# Mutating a minibinder against a GNAT family N-acetyltransferase

Our target was a GNAT family N-acetyltransferase from the Terrabacteria group.

Target sequence: MTFTPLVTERLVLRPFTEDDAEDFALRRSDPDTAAYQAWRVPYSVERALALIQDVARKDGPTPGGWYQLDVERRADGMTVGDVAVYLHEHGHTAEIGYTLHTWARRKGYATEAAAALIEHLITVHGVHRIEASTHPQNIRSIRVLERLGFQQEGVKREAYWVEDEVSDDAFFGLLARDWQARGEALAV

Starting binder: MLKGRKFKTLDEFIKALFREIAEFLQELLFKSKDKKIRKKLVEMIFEIYAFLYENFPKNNRKN

Predicted starting complex, target first:
Amino acid sequence: MTFTPLVTERLVLRPFTEDDAEDFALRRSDPDTAAYQAWRVPYSVERALALIQDVARKDGPTPGGWYQLDVERRADGMTVGDVAVYLHEHGHTAEIGYTLHTWARRKGYATEAAAALIEHLITVHGVHRIEASTHPQNIRSIRVLERLGFQQEGVKREAYWVEDEVSDDAFFGLLARDWQARGEALAV
Amino acid sequence: MLKGRKFKTLDEFIKALFREIAEFLQELLFKSKDKKIRKKLVEMIFEIYAFLYENFPKNNRKN
Repeated sequence: MTFTPLVTERLVLRPFTEDDAEDFALRRSDPDTAAYQAWRVPYSVERALALIQDVARKDGPTPGGWYQLDVERRADGMTVGDVAVYLHEHGHTAEIGYTLHTWARRKGYATEAAAALIEHLITVHGVHRIEASTHPQNIRSIRVLERLGFQQEGVKREAYWVEDEVSDDAFFGLLARDWQARGEALAV
Repeated sequence: MLKGRKFKTLDEFIKALFREIAEFLQELLFKSKDKKIRKKLVEMIFEIYAFLYENFPKNNRKN
């Protein structure tokens, strides 16, 4: 393992281990978690383990691929969720996602974890722009994105398919220079 | 948390109850070290989630 965990006030964003597979599968099998997501319920432990093993071949975000981190609460070591990042082939743009256990919502964990990931992508990987997309009715996710300073850039009608189901997809963008200016203002 | 909450229907109460049970089981799973107990807890939580998924549909779920 060569990825250095990202540490925040309450959280540690760390590489997955195979011991995380059951919790990951349970989190993705919660109907409330899966409501706006790209997977069907139930999400098997075998699928979770396969994803974790694939991510474990990487030591961080690499151009043209996904990477994911477990979000662990510092106070007790309990996993509250995960974050994901896709780094575009050219390396200037990243897309992020986050998923919390339903019981972990409304405590600022998604904002805190995503902020740490964004800071890492900008300062370590030099990304110029960060993207996110979500179902337009996923108000919780949209509020997190807005708190982080993302701007909504549009809605693609009926663009997101999960098997035979289609939905709209709302798109958000965040520029590195705006993130850095905001961070300087808050810190001063 | 069910204490002090009012529910318009029995089905709303059942949904809330089973969500609370699943949360307690996850706390037990986190603390448990016994492999047989852990395996059973995982199975129970999956069963609750399957029940919730099949009986309390959301906008994006169809079967």

Every structure and outcome here was computed, and none was confirmed by experiment.

## Q26->I and Y53->I

For Q26->I with Y53->I, the model expected binding to hold, so the starting design remained our baseline. In the binder's first helix, Q26 had hydrogen-bonded to target H101, whereas isoleucine only grazed target M78 and W103. In the second helix, I53 lay against target P31 and V41 just as tyrosine had, suggesting that a nonpolar side chain could suffice there. Binder K58 also lost touch with target A35.

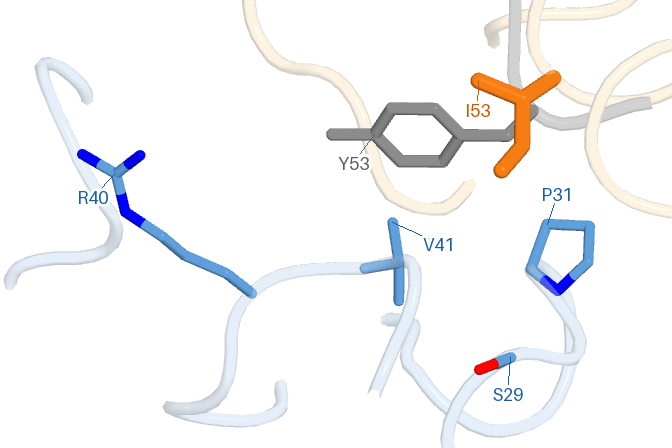
Y53->I near target P31 and V41, with the old side chain gray, the new one orange and target residues blue. Dashes in these pictures mark polar contacts in a single prediction; the text counts only contacts that most of the models share.

## R19->Y and F46->Y

With R19->Y and F46->Y, the binder was likely on par with the baseline, and we kept neither. R19, in the first helix, had formed salt bridges with target D30 and D32; tyrosine instead hydrogen-bonded to D30 and the backbone of D32. In the second helix, F46 had covered target A25, L26, S29 and V45. Tyrosine traded A25 for P42 and added a hydrogen bond to the backbone of target Y43. A loss and a gain may have cancelled.

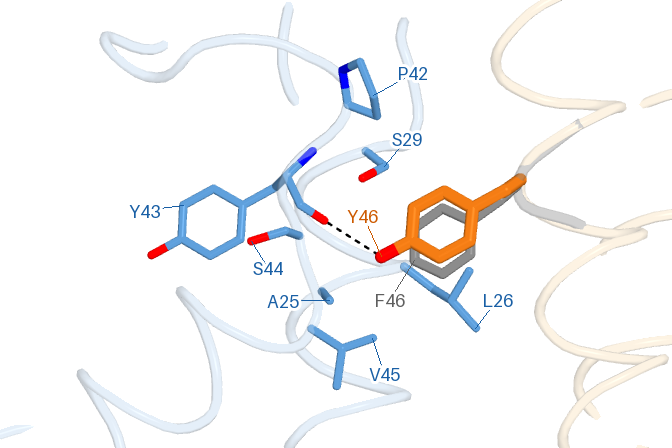
F46->Y among target L26, S29, P42, Y43 and V45.

## E27->D, Y49->H and N60->D

For the variant with E27->D, Y49->H and N60->D, predicted affinity declined sharply, and the model could not place the binder reliably. Binder E27 and N60 had made no consistent contact, but Y49, in the second helix, had rested across target L26, S29, D30 and P31. The smaller, more polar histidine was therefore the natural suspect, though it was not tested alone.

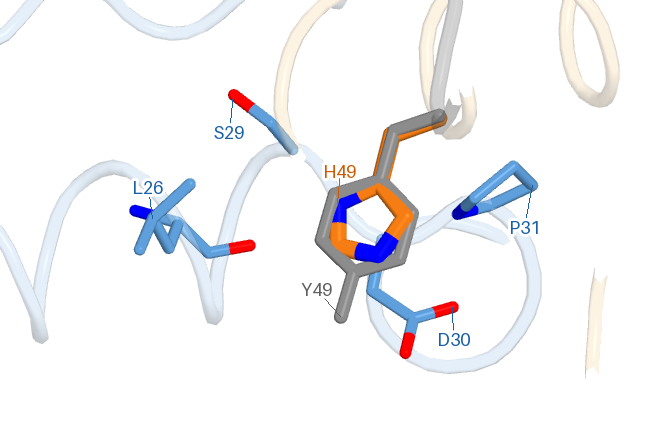
Y49->H beside target L26, S29, D30 and P31.

## R19->Q and K62->R

R19->Q with K62->R left predicted affinity diminished versus the baseline. Binder position 62, in the tail, had no stable contact with either side chain. At position 19, neutral glutamine merely brushed target D32, so the lost salt bridges, with little to replace them, seemed the likely cost.

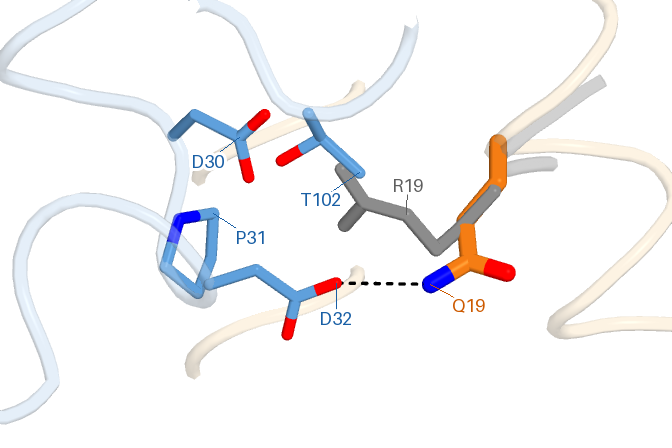
R19->Q near target D30, D32 and T102.

## F30->V and Y49->H

What F30->V and Y49->H did to predicted binding was weaken it greatly, leaving no trustworthy complex. F30, in the binder's first helix, had leaned on the target loop at G77 and M78, which a short valine might not reach. Histidine again replaced the broad ring of binder Y49. Either change could have been responsible.

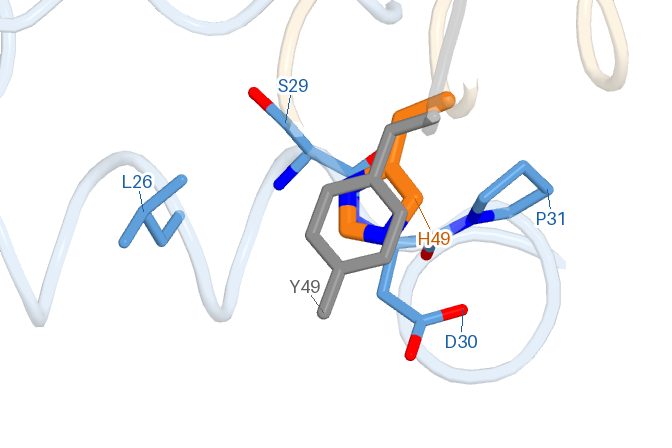
Y49->H with target L26, S29, D30 and P31.

## R19->E and F46->R

R19->E with F46->R probably impaired binding severely, and no dependable arrangement emerged. Consider the charges. Glutamate put a negative group where arginine had paired with target D30 and D32, while arginine put a positive one on the largely nonpolar patch around target L26 and V45. Both were plausible mismatches.

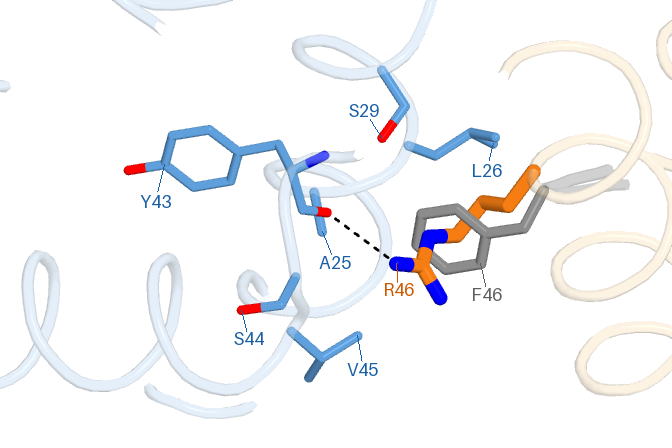
F46->R beside target A25, L26, S29 and V45.

## Q26->Y and N60->H

For Q26->Y with N60->H, the model expected binding to stay level, and the baseline stood. Like glutamine, tyrosine hydrogen-bonded to target H101, and its ring also settled against target L26, H101 and W103. In the binder's tail, H60 made a glancing contact with target A35. Why the extra packing brought no clear gain was not evident.

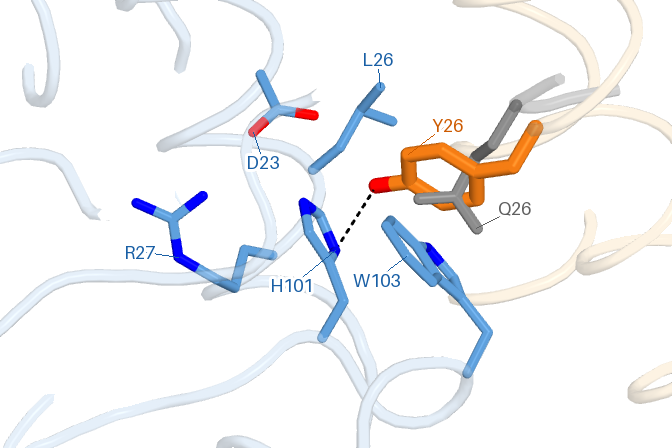
Q26->Y among target L26, H101 and W103.

## R19->E, V42->K and Y53->F

R19->E, V42->K and Y53->F made what was likely a much poorer binder, with no reliable placement. Phenylalanine preserved the ring that had met target P31 and V41, so it looked the mildest change. More suspect were the repeated charge reversal at binder position 19 and the lysine in the second helix, where V42 had lightly touched target E22 and L26.

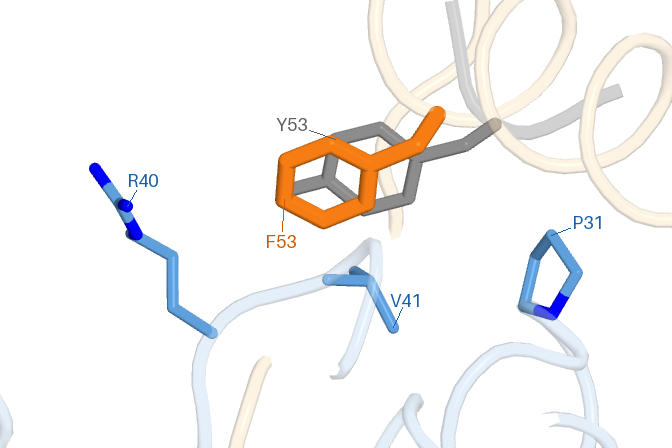
Y53->F near target P31, R40 and V41.

## F46->L and K58->R

For the F46->L and K58->R variant, predicted affinity held steady, and we carried neither forward. Leucine kept only target L26 from phenylalanine's patch. In the tail, arginine retained lysine's contact with target A35 and added a salt bridge to target D32. The binder shifted, bringing its A50 onto target P42 and costing its R19 the packing against D32. The gains may have offset the losses.

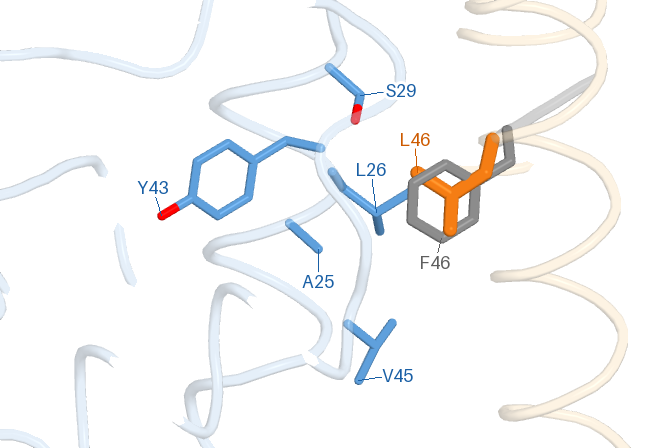
F46->L beside target A25, L26, S29 and V45.

## F30->L and K58->R

With F30->L and K58->R, predicted affinity fell below the baseline. R58 again formed its salt bridge to target D32, but L30 met target W103 rather than G77 and M78. The binder moved, and its Q26 also came against W103. Since K58->R had just appeared in a neutral variant, losing the phenylalanine was the likelier problem.

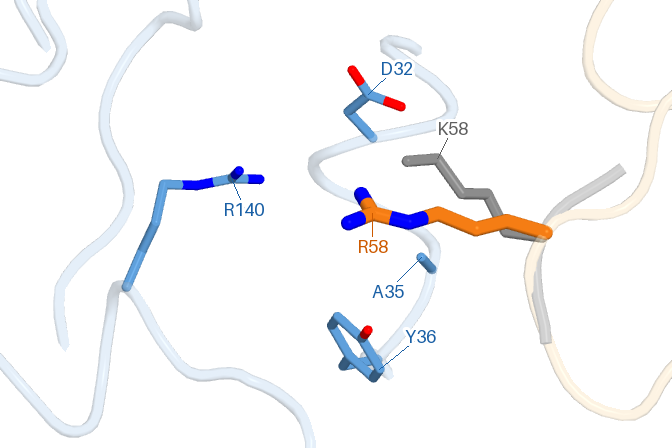
K58->R near target D32, A35 and Y36.

## E23->F and F46->Y

What E23->F and F46->Y did to predicted binding was strengthen it, and this variant became the baseline. In the first helix, E23 had lain against target W103; phenylalanine kept that contact with an aromatic surface, probably a better partner for tryptophan. Y46 covered target L26, S29, P42 and V45, and hydrogen-bonded to the backbone of Y43 and V45. Its earlier appearance had been alongside R19->Y, so we could not divide the credit.

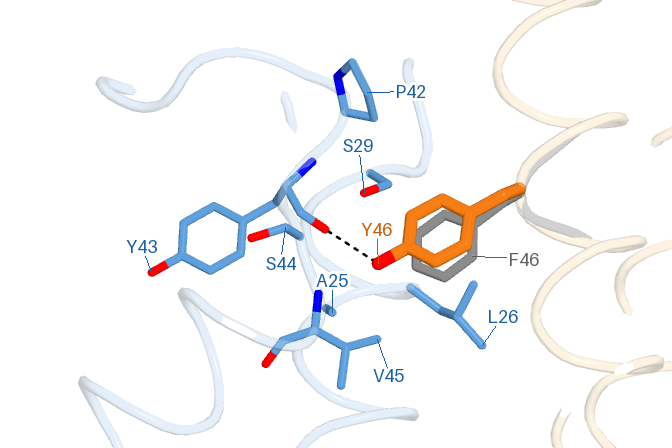
F46->Y among target L26, S29, P42, Y43 and V45.

## F30->I and K58->D

F30->I with K58->D probably damaged binding badly, and the model found no convincing complex. Isoleucine removed the ring from target G77 and M78. Aspartate replaced the lysine at target A35, putting negative charge near target D32. Poorer packing, repulsion or both could have been at work.

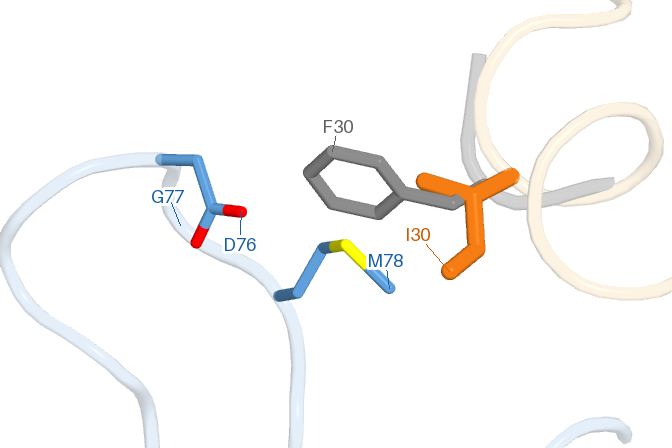
F30->I beside target D76, G77 and M78.

## L52->S and N63->Y

For L52->S with N63->Y, the model expected binding to fall steeply. Local contacts did not explain this: binder position 52 skimmed target P31 before and after, and the terminal residue had no lasting contact either way. The whole binder shifted, however. Its F23 reached target T102, but its R19 lost packing on target D32 and a hydrogen bond to T102, and its Q26 lost a hydrogen bond to target W103. Perhaps leucine had helped support the second helix.

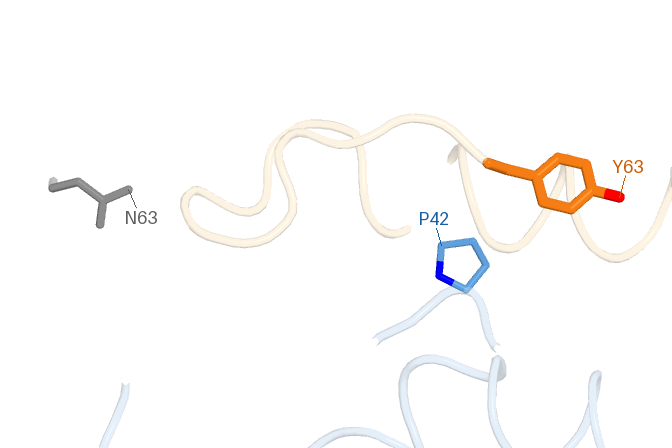
N63->Y with target P42, the old binder overlaid on the new pose.

## R19->E and V42->A

With R19->E and V42->A, the binder was likely far poorer than the baseline and could not be placed with confidence. In this baseline, R19 engaged target T102 as well as D30 and D32, and V42 sat against target E22 and L26. Alanine offered less surface, and glutamate again faced acidic residues. Every variant carrying R19->E had fared this way, which pointed toward repulsion.

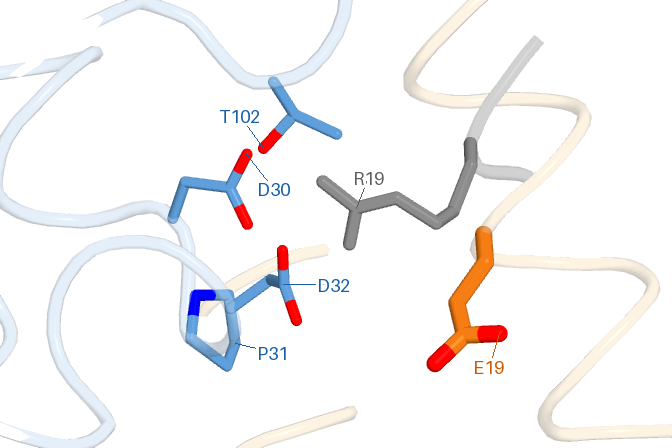
R19->E near target D30, D32 and T102.

## F30->M and I45->L

For the F30->M and I45->L variant, predicted affinity dropped heavily. Methionine kept target M78 but exchanged G77 for W103, while leucine, in the second helix, touched target L26 as isoleucine had. Binder Q26 lost its hydrogen bonds to target H101 and W103, and binder R19 its packing on target D32. Once more, a variant without the ring at position 30 had suffered, although never with that mutation alone.

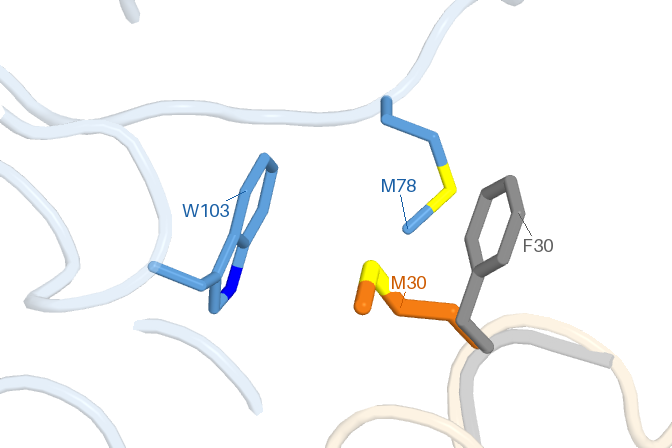
F30->M beside target M78 and W103, the old binder overlaid on the new pose.

## Q26->F, I45->M and K58->V

With Q26->F, I45->M and K58->V, predicted affinity improved over the baseline, and all three were carried forward. F26 gave up glutamine's hydrogen bonds and lay against target L26, H101 and W103. M45 preserved the contact with target L26, and V58 rested on target D32 as well as A35. Added nonpolar contact may have helped, but tyrosine had packed similarly at position 26 without a gain, so no single mutation earned the credit.

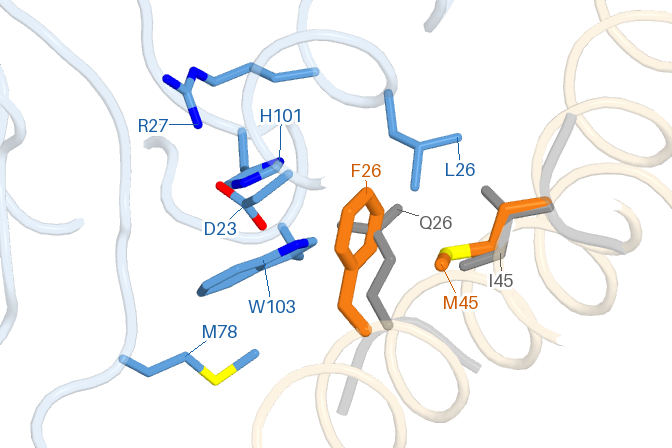
Q26->F and I45->M near target L26, H101 and W103.

## F26->L and M45->I

What F26->L and M45->I did to predicted binding was strengthen it, giving us a new baseline. Leucine kept target L26 and H101 but let go of W103. The restored isoleucine touched target L26 as methionine had, and binder R19 lost its hydrogen bond to target T102. These contacts did not explain the gain, though a closer fit was possible.

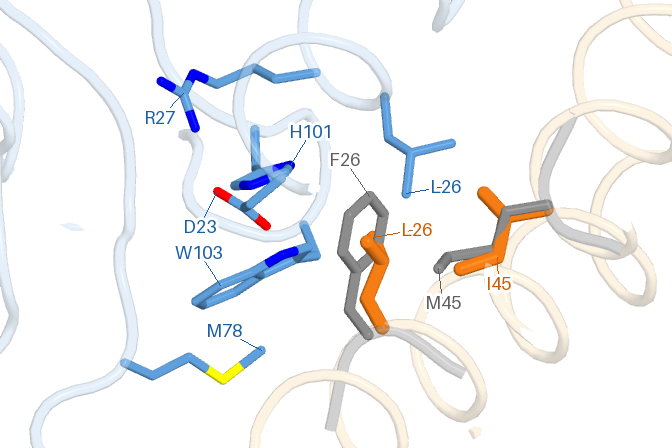
F26->L and M45->I near target L26, H101 and W103.

## The resulting design

That variant was the best overall. It carried E23->F, Q26->L, F46->Y and K58->V, and was predicted to bind far better than the starting design, with a confidently modelled interface.

Final binder: MLKGRKFKTLDEFIKALFREIAFFLLELLFKSKDKKIRKKLVEMIYEIYAFLYENFPVNNRKN

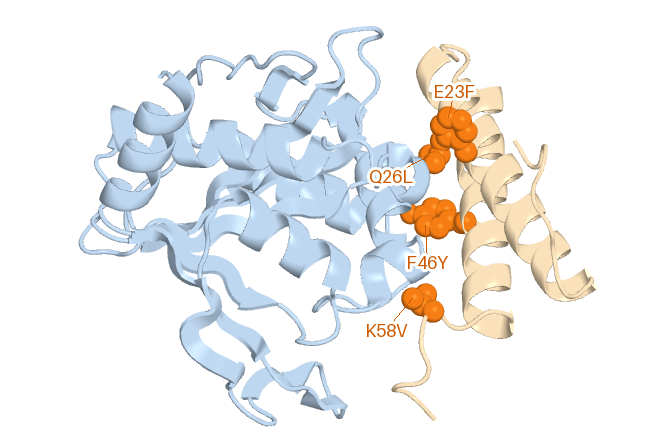
The whole final complex, with the target pale blue, the binder pale orange and side chains that differ from the start as orange spheres.

## What this target wants from a binder

The predictions favored a largely nonpolar face around target L26, supplied by binder L26, V42, I45, Y46 and Y49. Tyrosine at binder position 46 also offered hydrogen bonds to the target's backbone. Around that core, they favored aromatic rings at binder position 23, against target W103, and position 30, against target G77 and M78. Binder position 53 appeared to need only a nonpolar surface for target P31 and V41, and valine at 58 suited target A35.

At the edges, the best design paired binder R19 with target D30 and D32, and binder R38 with target E22, though R38 was never varied. Binder E27 and R61 added contacts with target M78 and with Y36 and H135, respectively.

The predictions disfavored variants with acidic residues at binder positions 19 or 58, positive charges at 42 or 46, alanine at 42, histidine at 49, serine at 52, or a nonaromatic side chain at 30. Because mutations always came in groups, these preferences remained inferences, best supported where they recurred, at positions 19, 30 and 49.